A nanobody against a BolA/IbaG family protein

The nanobody covered a patch of helices and loops on a BolA/IbaG family iron-sulfur metabolism protein from Gammaproteobacteria. The patch combined exposed hydrophobic side chains with lysines, serines and accessible backbone.

Target sequence: MKTQEIKSVIETSLSTDFVAVESADEVHFYVTVVSTVFEGVPMIKQHKMIKSLFSEAIENESIHAMSLKTYTPEKWRDLSS

Starting nanobody sequence: EVQLVESGGGQVETGGSLRLSCQASGSTFNILLMAWFRQRPGKEREFVATIIWDDGDITYGSSVKGRFTISRDNAKSTVYLQMNSLKPEDTAVYYCYAFAHGTESWGQGTQVTVSS

The predicted pose of the binder on its target:
Amino acid sequence: MKTQEIKSVIETSLSTDFVAVESADEVHFYVTVVSTVFEGVPMIKQHKMIKSLFSEAIENESIHAMSLKTYTPEKWRDLSS
Amino acid sequence: EVQLVESGGGQVETGGSLRLSCQASGSTFNILLMAWFRQRPGKEREFVATIIWDDGDITYGSSVKGRFTISRDNAKSTVYLQMNSLKPEDTAVYYCYAFAHGTESWGQGTQVTVSS
């Protein structure tokens, strides 16, 4: 898949404050998602929410690996301070 | 897709209680979590409580912990928010939220007003 396709799927399927997708080979992806809906959700479940948007692409190997970093807006702001 | 309908909002005095309900309908078999958020006047929408559907893990926002209780009825695909010891700062529109596999859904909101 393309990085822009992954970004667009996340932004249209989930309320987000920020999404970044990077990949050098278009099969291994580094994804950052910031969303208020992650409040109260353990990190493993936050990652499950994102991966569920791409279950077919992961199953058919259009995505070989997805490295996720997920944050609430407050934690994201704290990182930039 | 999941559709959410909130009910149970209204006006109550400080120290009072209210119980909100949110009934999910549609493709409810794939629910991963349900949650409550609220938007206080002039503020951004903020987290109130979450319940993870598969294991029942519950988390509360710090401002409501000990006063609010989220619970569920799996047979009806319904969550509840029991709000006790209400304060004027709890005045807000309360939104039900669900994430089903591949999509999120928001309710239309229900107003809670706590008078002093």

Residues are numbered sequentially along each chain, without an antibody numbering scheme. All structures and outcomes here were computed, and none was measured at the bench.

In the starting model, the nanobody's CDR1 and CDR2 lay over the target's Glu39 to Val41 loop and the helix bearing Lys45, Lys48 and Met49. CDR3 reached the target's Leu14, Ser15 and Ser52, while framework aromatics covered its Thr36 and Val37. Each variant was made from, and compared with, the best design so far, called the template.

The I52F substitution in CDR2 was predicted to be roughly neutral for affinity. Ile52 had touched the target's Lys45, and the larger ring also reached Val41 and Pro42. Elsewhere, the nanobody's His101 gained a hydrogen bond to target Ser55, but its Leu33 lost contact with Val41. The gains and loss may have offset each other, and the template was unchanged.

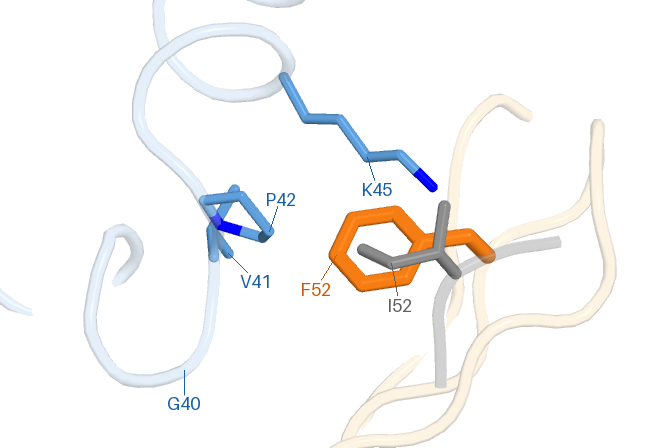
I52F beside target Val41, Pro42 and Lys45, with the old side chain in gray, the new one in orange and target residues in blue. Here and below, any dashes link polar atoms that lie close in one sampled model; a bond that most other predictions lack is treated as absent in the text.

The predicted affinity of the I52R variant came out far behind the template's. No reliable bound arrangement emerged, so its contacts could not be read. Ile52 had rested against the target's Lys45, and a positive charge beside that lysine would plausibly be repelled.

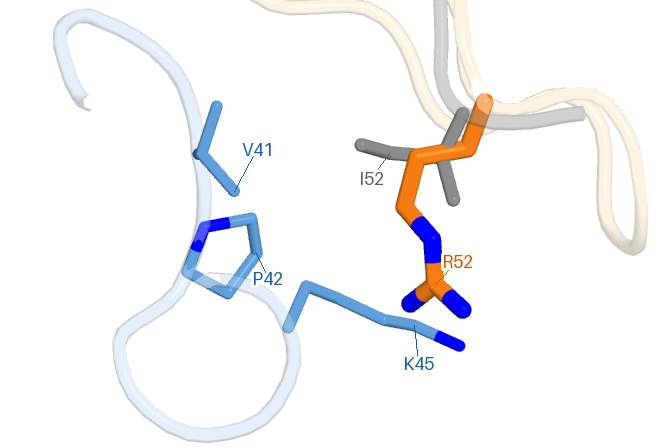
I52R laid onto the template's pose, near target Val41, Pro42 and Lys45.

In simulations, the CDR1 variant L32Q was predicted to bind far less favorably than the template. Leu32 had only grazed the target's Lys48 and Met49, yet with glutamine the complex could not be modelled with confidence. A polar amide may be a poor partner for methionine and the hydrocarbon stem of lysine.

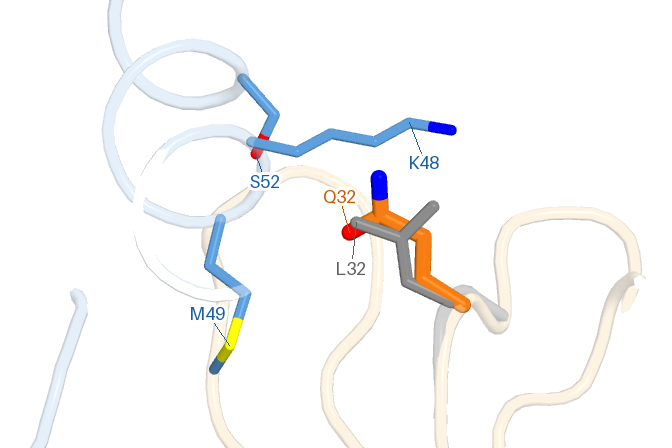
L32Q laid onto the template's pose, near target Lys48, Met49 and Ser52.

The L32F substitution enhanced predicted affinity. Where leucine had made glancing contact, phenylalanine lay against the target's Lys45, Lys48 and Met49. Lysine is charged only at its tip, and its methylene groups probably joined the methionine in forming a nonpolar bed for the ring. This variant became the template.

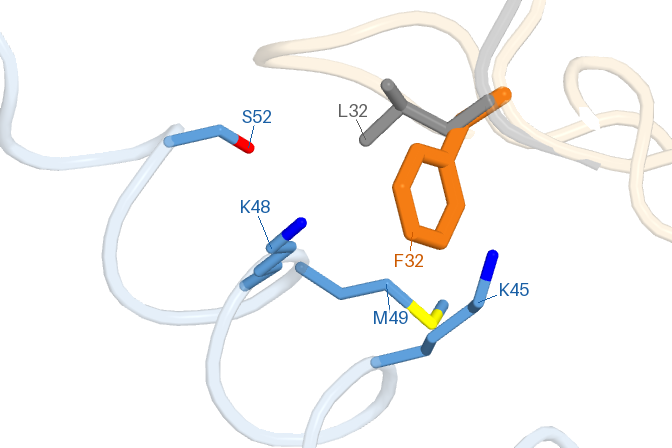
L32F with target Lys45, Lys48, Met49 and Ser52.

When I52F was tried on this template, its computed affinity came out ahead. Isoleucine here touched the target's Val41 and Lys45, and phenylalanine added Pro42, while the nanobody's Leu33 again lost Val41. The ring's contacts matched those of the earlier attempt, so they did not explain the different outcome, but the mutation's value evidently depended on its background. The new template carried both Phe32 and Phe52.

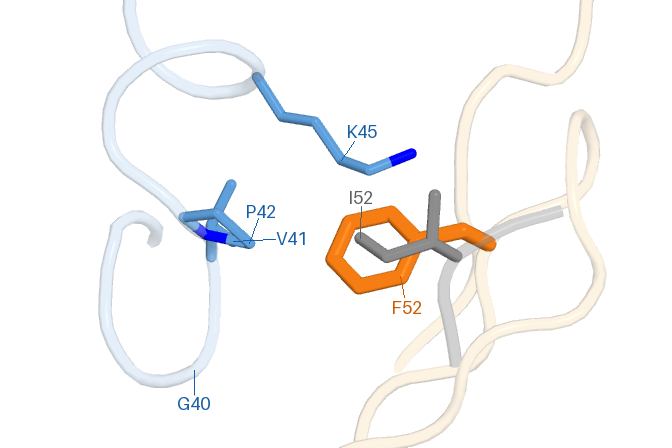
I52F in the Phe32 background, with target Val41, Pro42 and Lys45.

The CDR1 variant L33A was predicted to bind less favorably than the template. Leu33 had rested on the target's Met49, whereas alanine made no lasting contact. Shortening the side chain probably left part of the methionine uncovered, and leucine was retained.

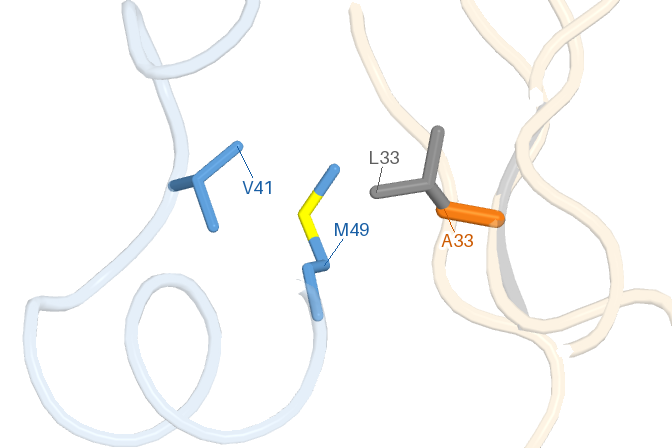
L33A near target Val41 and Met49.

The D55E substitution in CDR2 left predicted affinity about the same. Glutamate kept the salt bridge that aspartate had made with the target's Lys45, although the nanobody's neighboring Asp54 lost its own bridge to that lysine. Either acid seemed to serve at position 55, and the template kept aspartate.

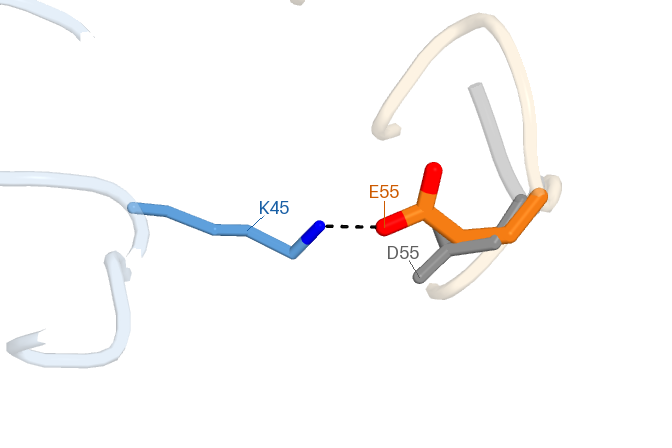
D55E with target Lys45.

The modelled affinity of the F52L variant fell behind the template's. Leucine still touched the target's Pro42 and Lys45 but no longer reached Val41. This suggested that the breadth of the ring, beyond hydrophobicity alone, helped it span the site.

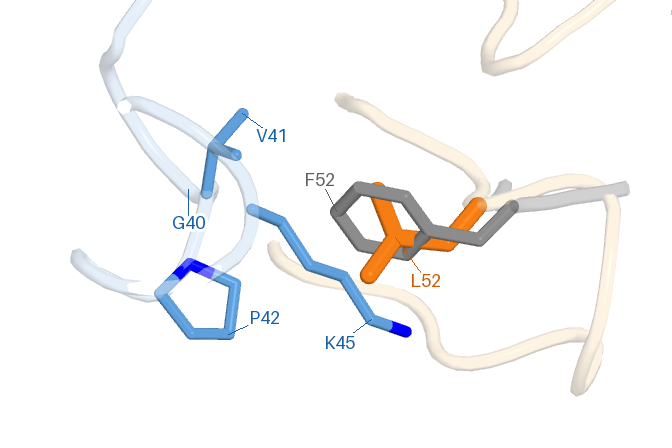
F52L with target Val41, Pro42 and Lys45.

A variant combining T59R in CDR2 with Y97A in CDR3 was predicted to bind far less favorably. It gave no trustworthy model of the complex. Thr59 had lain against the target's Gly40 and hydrogen-bonded to its backbone, while Tyr97 had covered target Val37. A long arginine might crowd the former site and alanine might uncover the latter, but the two effects could not be separated.

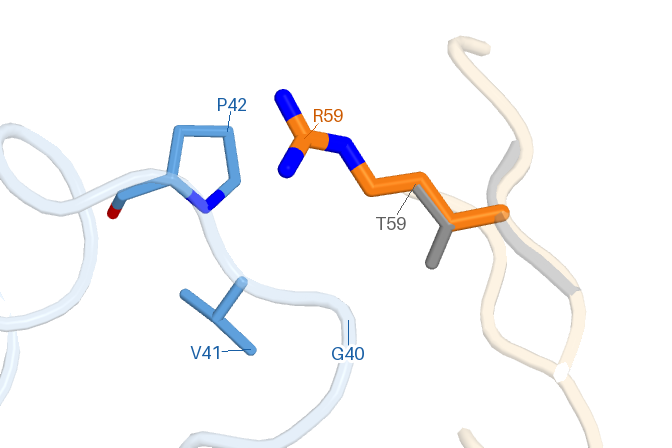
T59R laid onto the template's pose, near target Gly40, Val41 and Pro42.

The E104L substitution in CDR3 sharply reduced predicted affinity. Glu104 had touched the target's Leu14 and Ser15, hydrogen-bonded to the side chain and backbone of Ser15, and made a backbone-to-backbone bond with Ser13. Leucine touched Leu14 and Val37 but kept none of these bonds. The nanobody's Tyr97 gained a hydrogen bond to the Val37 backbone, while its Phe37 and Trp106 lost their packing against that valine. Hydrophobic contact apparently could not replace the polar network.

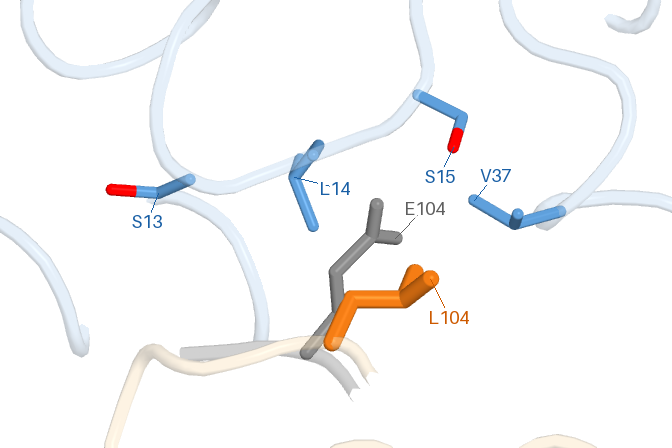
E104L with target Ser13, Leu14, Ser15 and Val37.

The computed affinity of a CDR3 variant carrying H101F and T103S came out ahead. His101 had touched the target's Ser52, and phenylalanine extended the contact to Lys48. Ser103, like the threonine before it, only brushed target Ser13 and Leu53. The added contact made the ring the likelier contributor, although neither mutation was tested alone. Both entered the template.

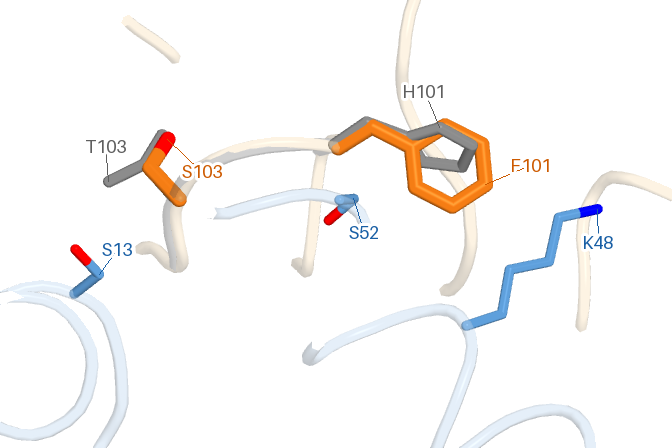
H101F and T103S with target Ser13, Lys48 and Ser52.

From simulations of the complex, a variant with D54Y and F101I was expected to bind far less favorably. Tyrosine gave up Asp54's salt bridge to the target's Lys45 and found no stable partner. Isoleucine kept the contact with target Ser52 but did not reach Lys48. Either loss, or both, could have accounted for the decline.

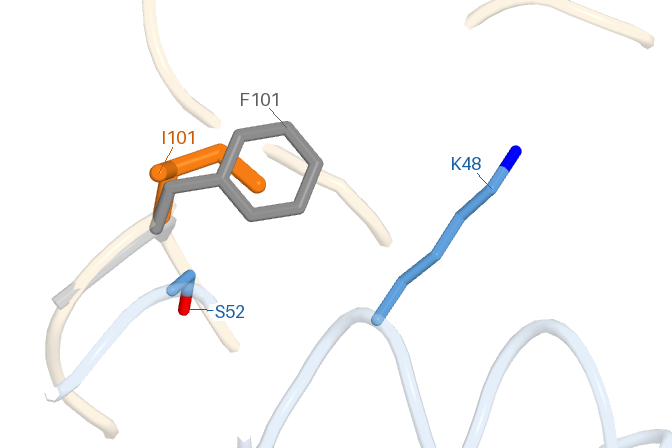
F101I with target Lys48 and Ser52.

The paired F32Y and T59Y substitutions reduced predicted affinity. Tyr32 met the same target residues as phenylalanine, namely Lys45, Lys48 and Met49. Tyr59 touched target Gly40 and Pro42 but lacked threonine's hydrogen bond to the Gly40 backbone, and the nanobody's Gly102 lost its backbone bond to target Ser52. The missing bonds offered an explanation, though a cost from the new hydroxyl at position 32 could not be excluded.

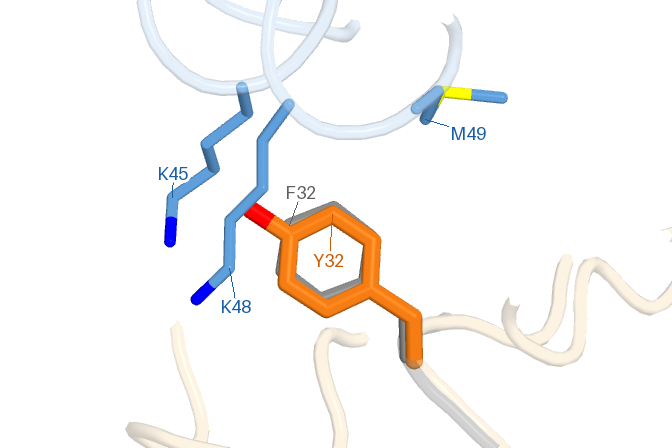
F32Y with target Lys45, Lys48 and Met49.

The predicted affinity of the E104R variant came out far behind the template's. It could not be placed reliably on the target. Arginine's side chain donates hydrogen bonds where glutamate's accepts them, so it was probably unable to reproduce the bonds to the target's Ser15. Together with the leucine result, this pointed to a need for an acceptor here.

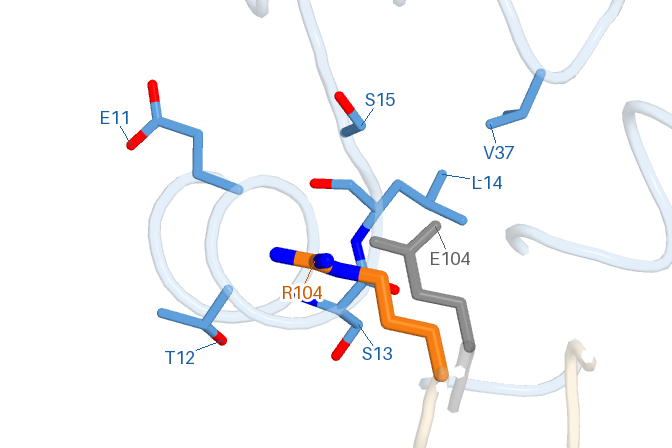
E104R laid onto the template's pose, near target Ser13, Leu14, Ser15 and Val37.

In simulations, the variant carrying F52S and D54E was predicted to bind less favorably. Ser52 of the nanobody hydrogen-bonded to the target's Lys45 but gave up the ring's contacts with Val41 and Pro42. Glu54 formed a salt bridge with target Lys48 instead of Lys45, which gained the nanobody's Asp57 as a partner, and Leu33 shifted from target Met49 to Val41. The new polar contacts may not have repaid the lost packing, but neither mutation was isolated.

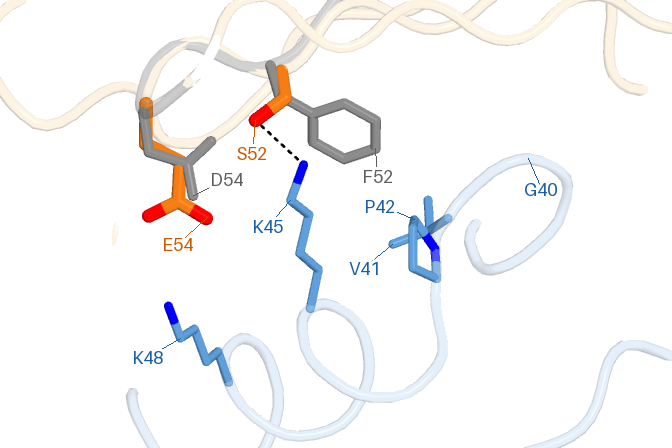
F52S and D54E with target Val41, Pro42, Lys45 and Lys48.

The F32W substitution greatly reduced predicted affinity. Tryptophan lay against the target's Lys45, Lys48 and Met49 just as phenylalanine had, so the contacts did not explain the drop. The larger indole may have fitted this surface awkwardly.

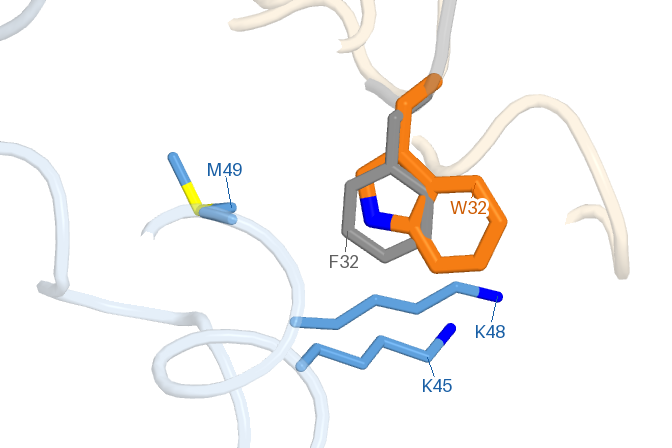
F32W with target Lys45, Lys48 and Met49.

The modelled affinity of a variant with F101L and G102Y came out behind. Leucine kept the target's Ser52 but lost Lys48, as isoleucine had. Tyr102 merely skimmed target Ser13 and Leu53, and glycine's backbone hydrogen bond to Ser52 disappeared. Glycine may have allowed a loop shape that favored this bond, although its role could not be separated from the loss of the ring.

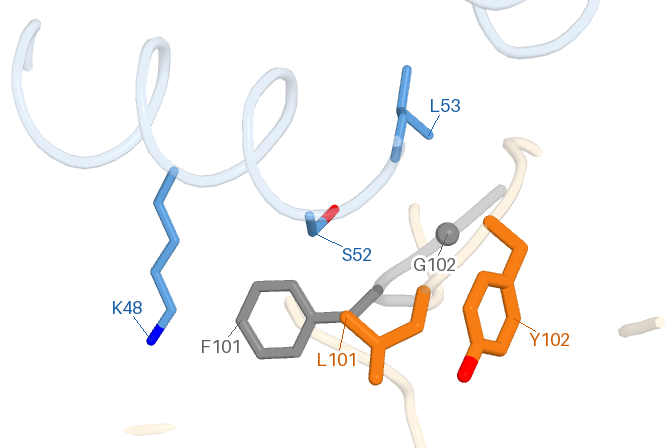
F101L and G102Y with target Lys48, Ser52 and Leu53.

A variant combining T59I and F101A was predicted to bind far less favorably. Isoleucine touched the target's Gly40 and Pro42 but had no hydroxyl to bond with the Gly40 backbone. Ala101 made no sustained contact, and the nanobody's Gly102 lost its bond to target Ser52. The interface had thinned in separate places, and both mutations may have contributed.

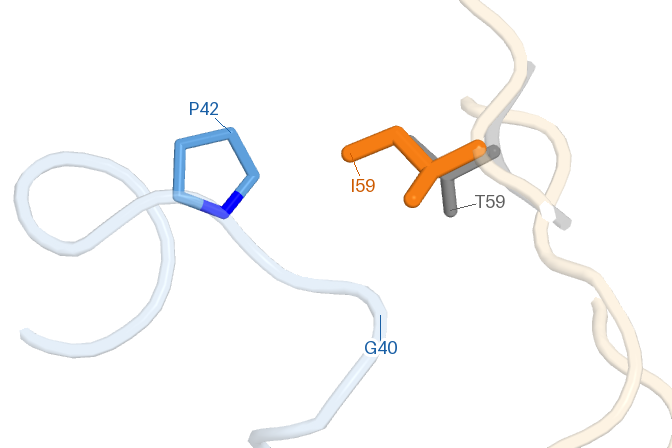
T59I with target Gly40 and Pro42.

The best design overall carried L32F, I52F, H101F and T103S. Its interface was modelled with confidence, and it was predicted to bind far more favorably than the starting nanobody.

Final nanobody sequence: EVQLVESGGGQVETGGSLRLSCQASGSTFNIFLMAWFRQRPGKEREFVATIFWDDGDITYGSSVKGRFTISRDNAKSTVYLQMNSLKPEDTAVYYCYAFAFGSESWGQGTQVTVSS

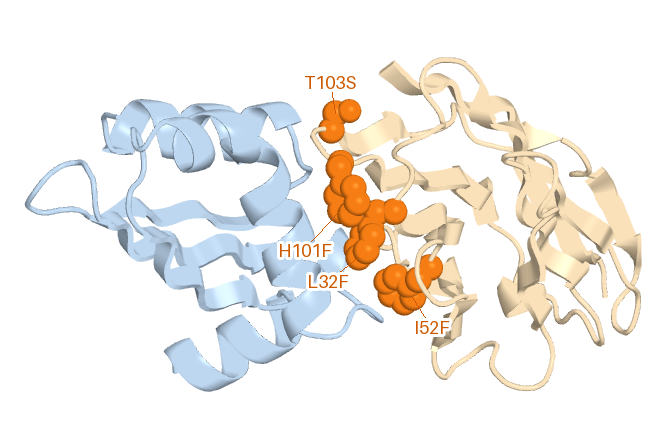
The final complex, with the target in pale blue, the nanobody in pale orange and the side chains that differ from the start as orange spheres.

For this target, the predictions favored phenylalanine over the nonpolar surface around its lysines. The nanobody's Phe32 covered target Lys45, Lys48 and Met49, and Phe52 spanned Val41, Pro42 and Lys45. Phe101 reached target Lys48 and Ser52, though it was only changed alongside other residues. Leucine was preferred to alanine at nanobody position 33, next to target Met49. The nanobody's Phe37, Phe47, Phe99 and Trp106, which were never varied, and Tyr97 supplied further aromatic contacts.

The favored designs also kept specific polar partners. The clearest was the nanobody's Glu104, hydrogen-bonded to target Ser15. Acids at positions 54 and 55 paired with target Lys45, with either aspartate or glutamate tolerated at 55. Thr59 bonded to the target's Gly40 backbone and Gly102 to its Ser52, although the evidence for these and for Asp54 came from double mutations.

The predictions argued against glutamine or tryptophan at nanobody position 32, arginine or leucine at 52 and 104, and combinations that removed the ring at 101 or the hydrogen bonds made by 59 and 102. They favored rings of moderate size on the target's nonpolar surface, with the surrounding hydrogen bonds and charge pairing preserved.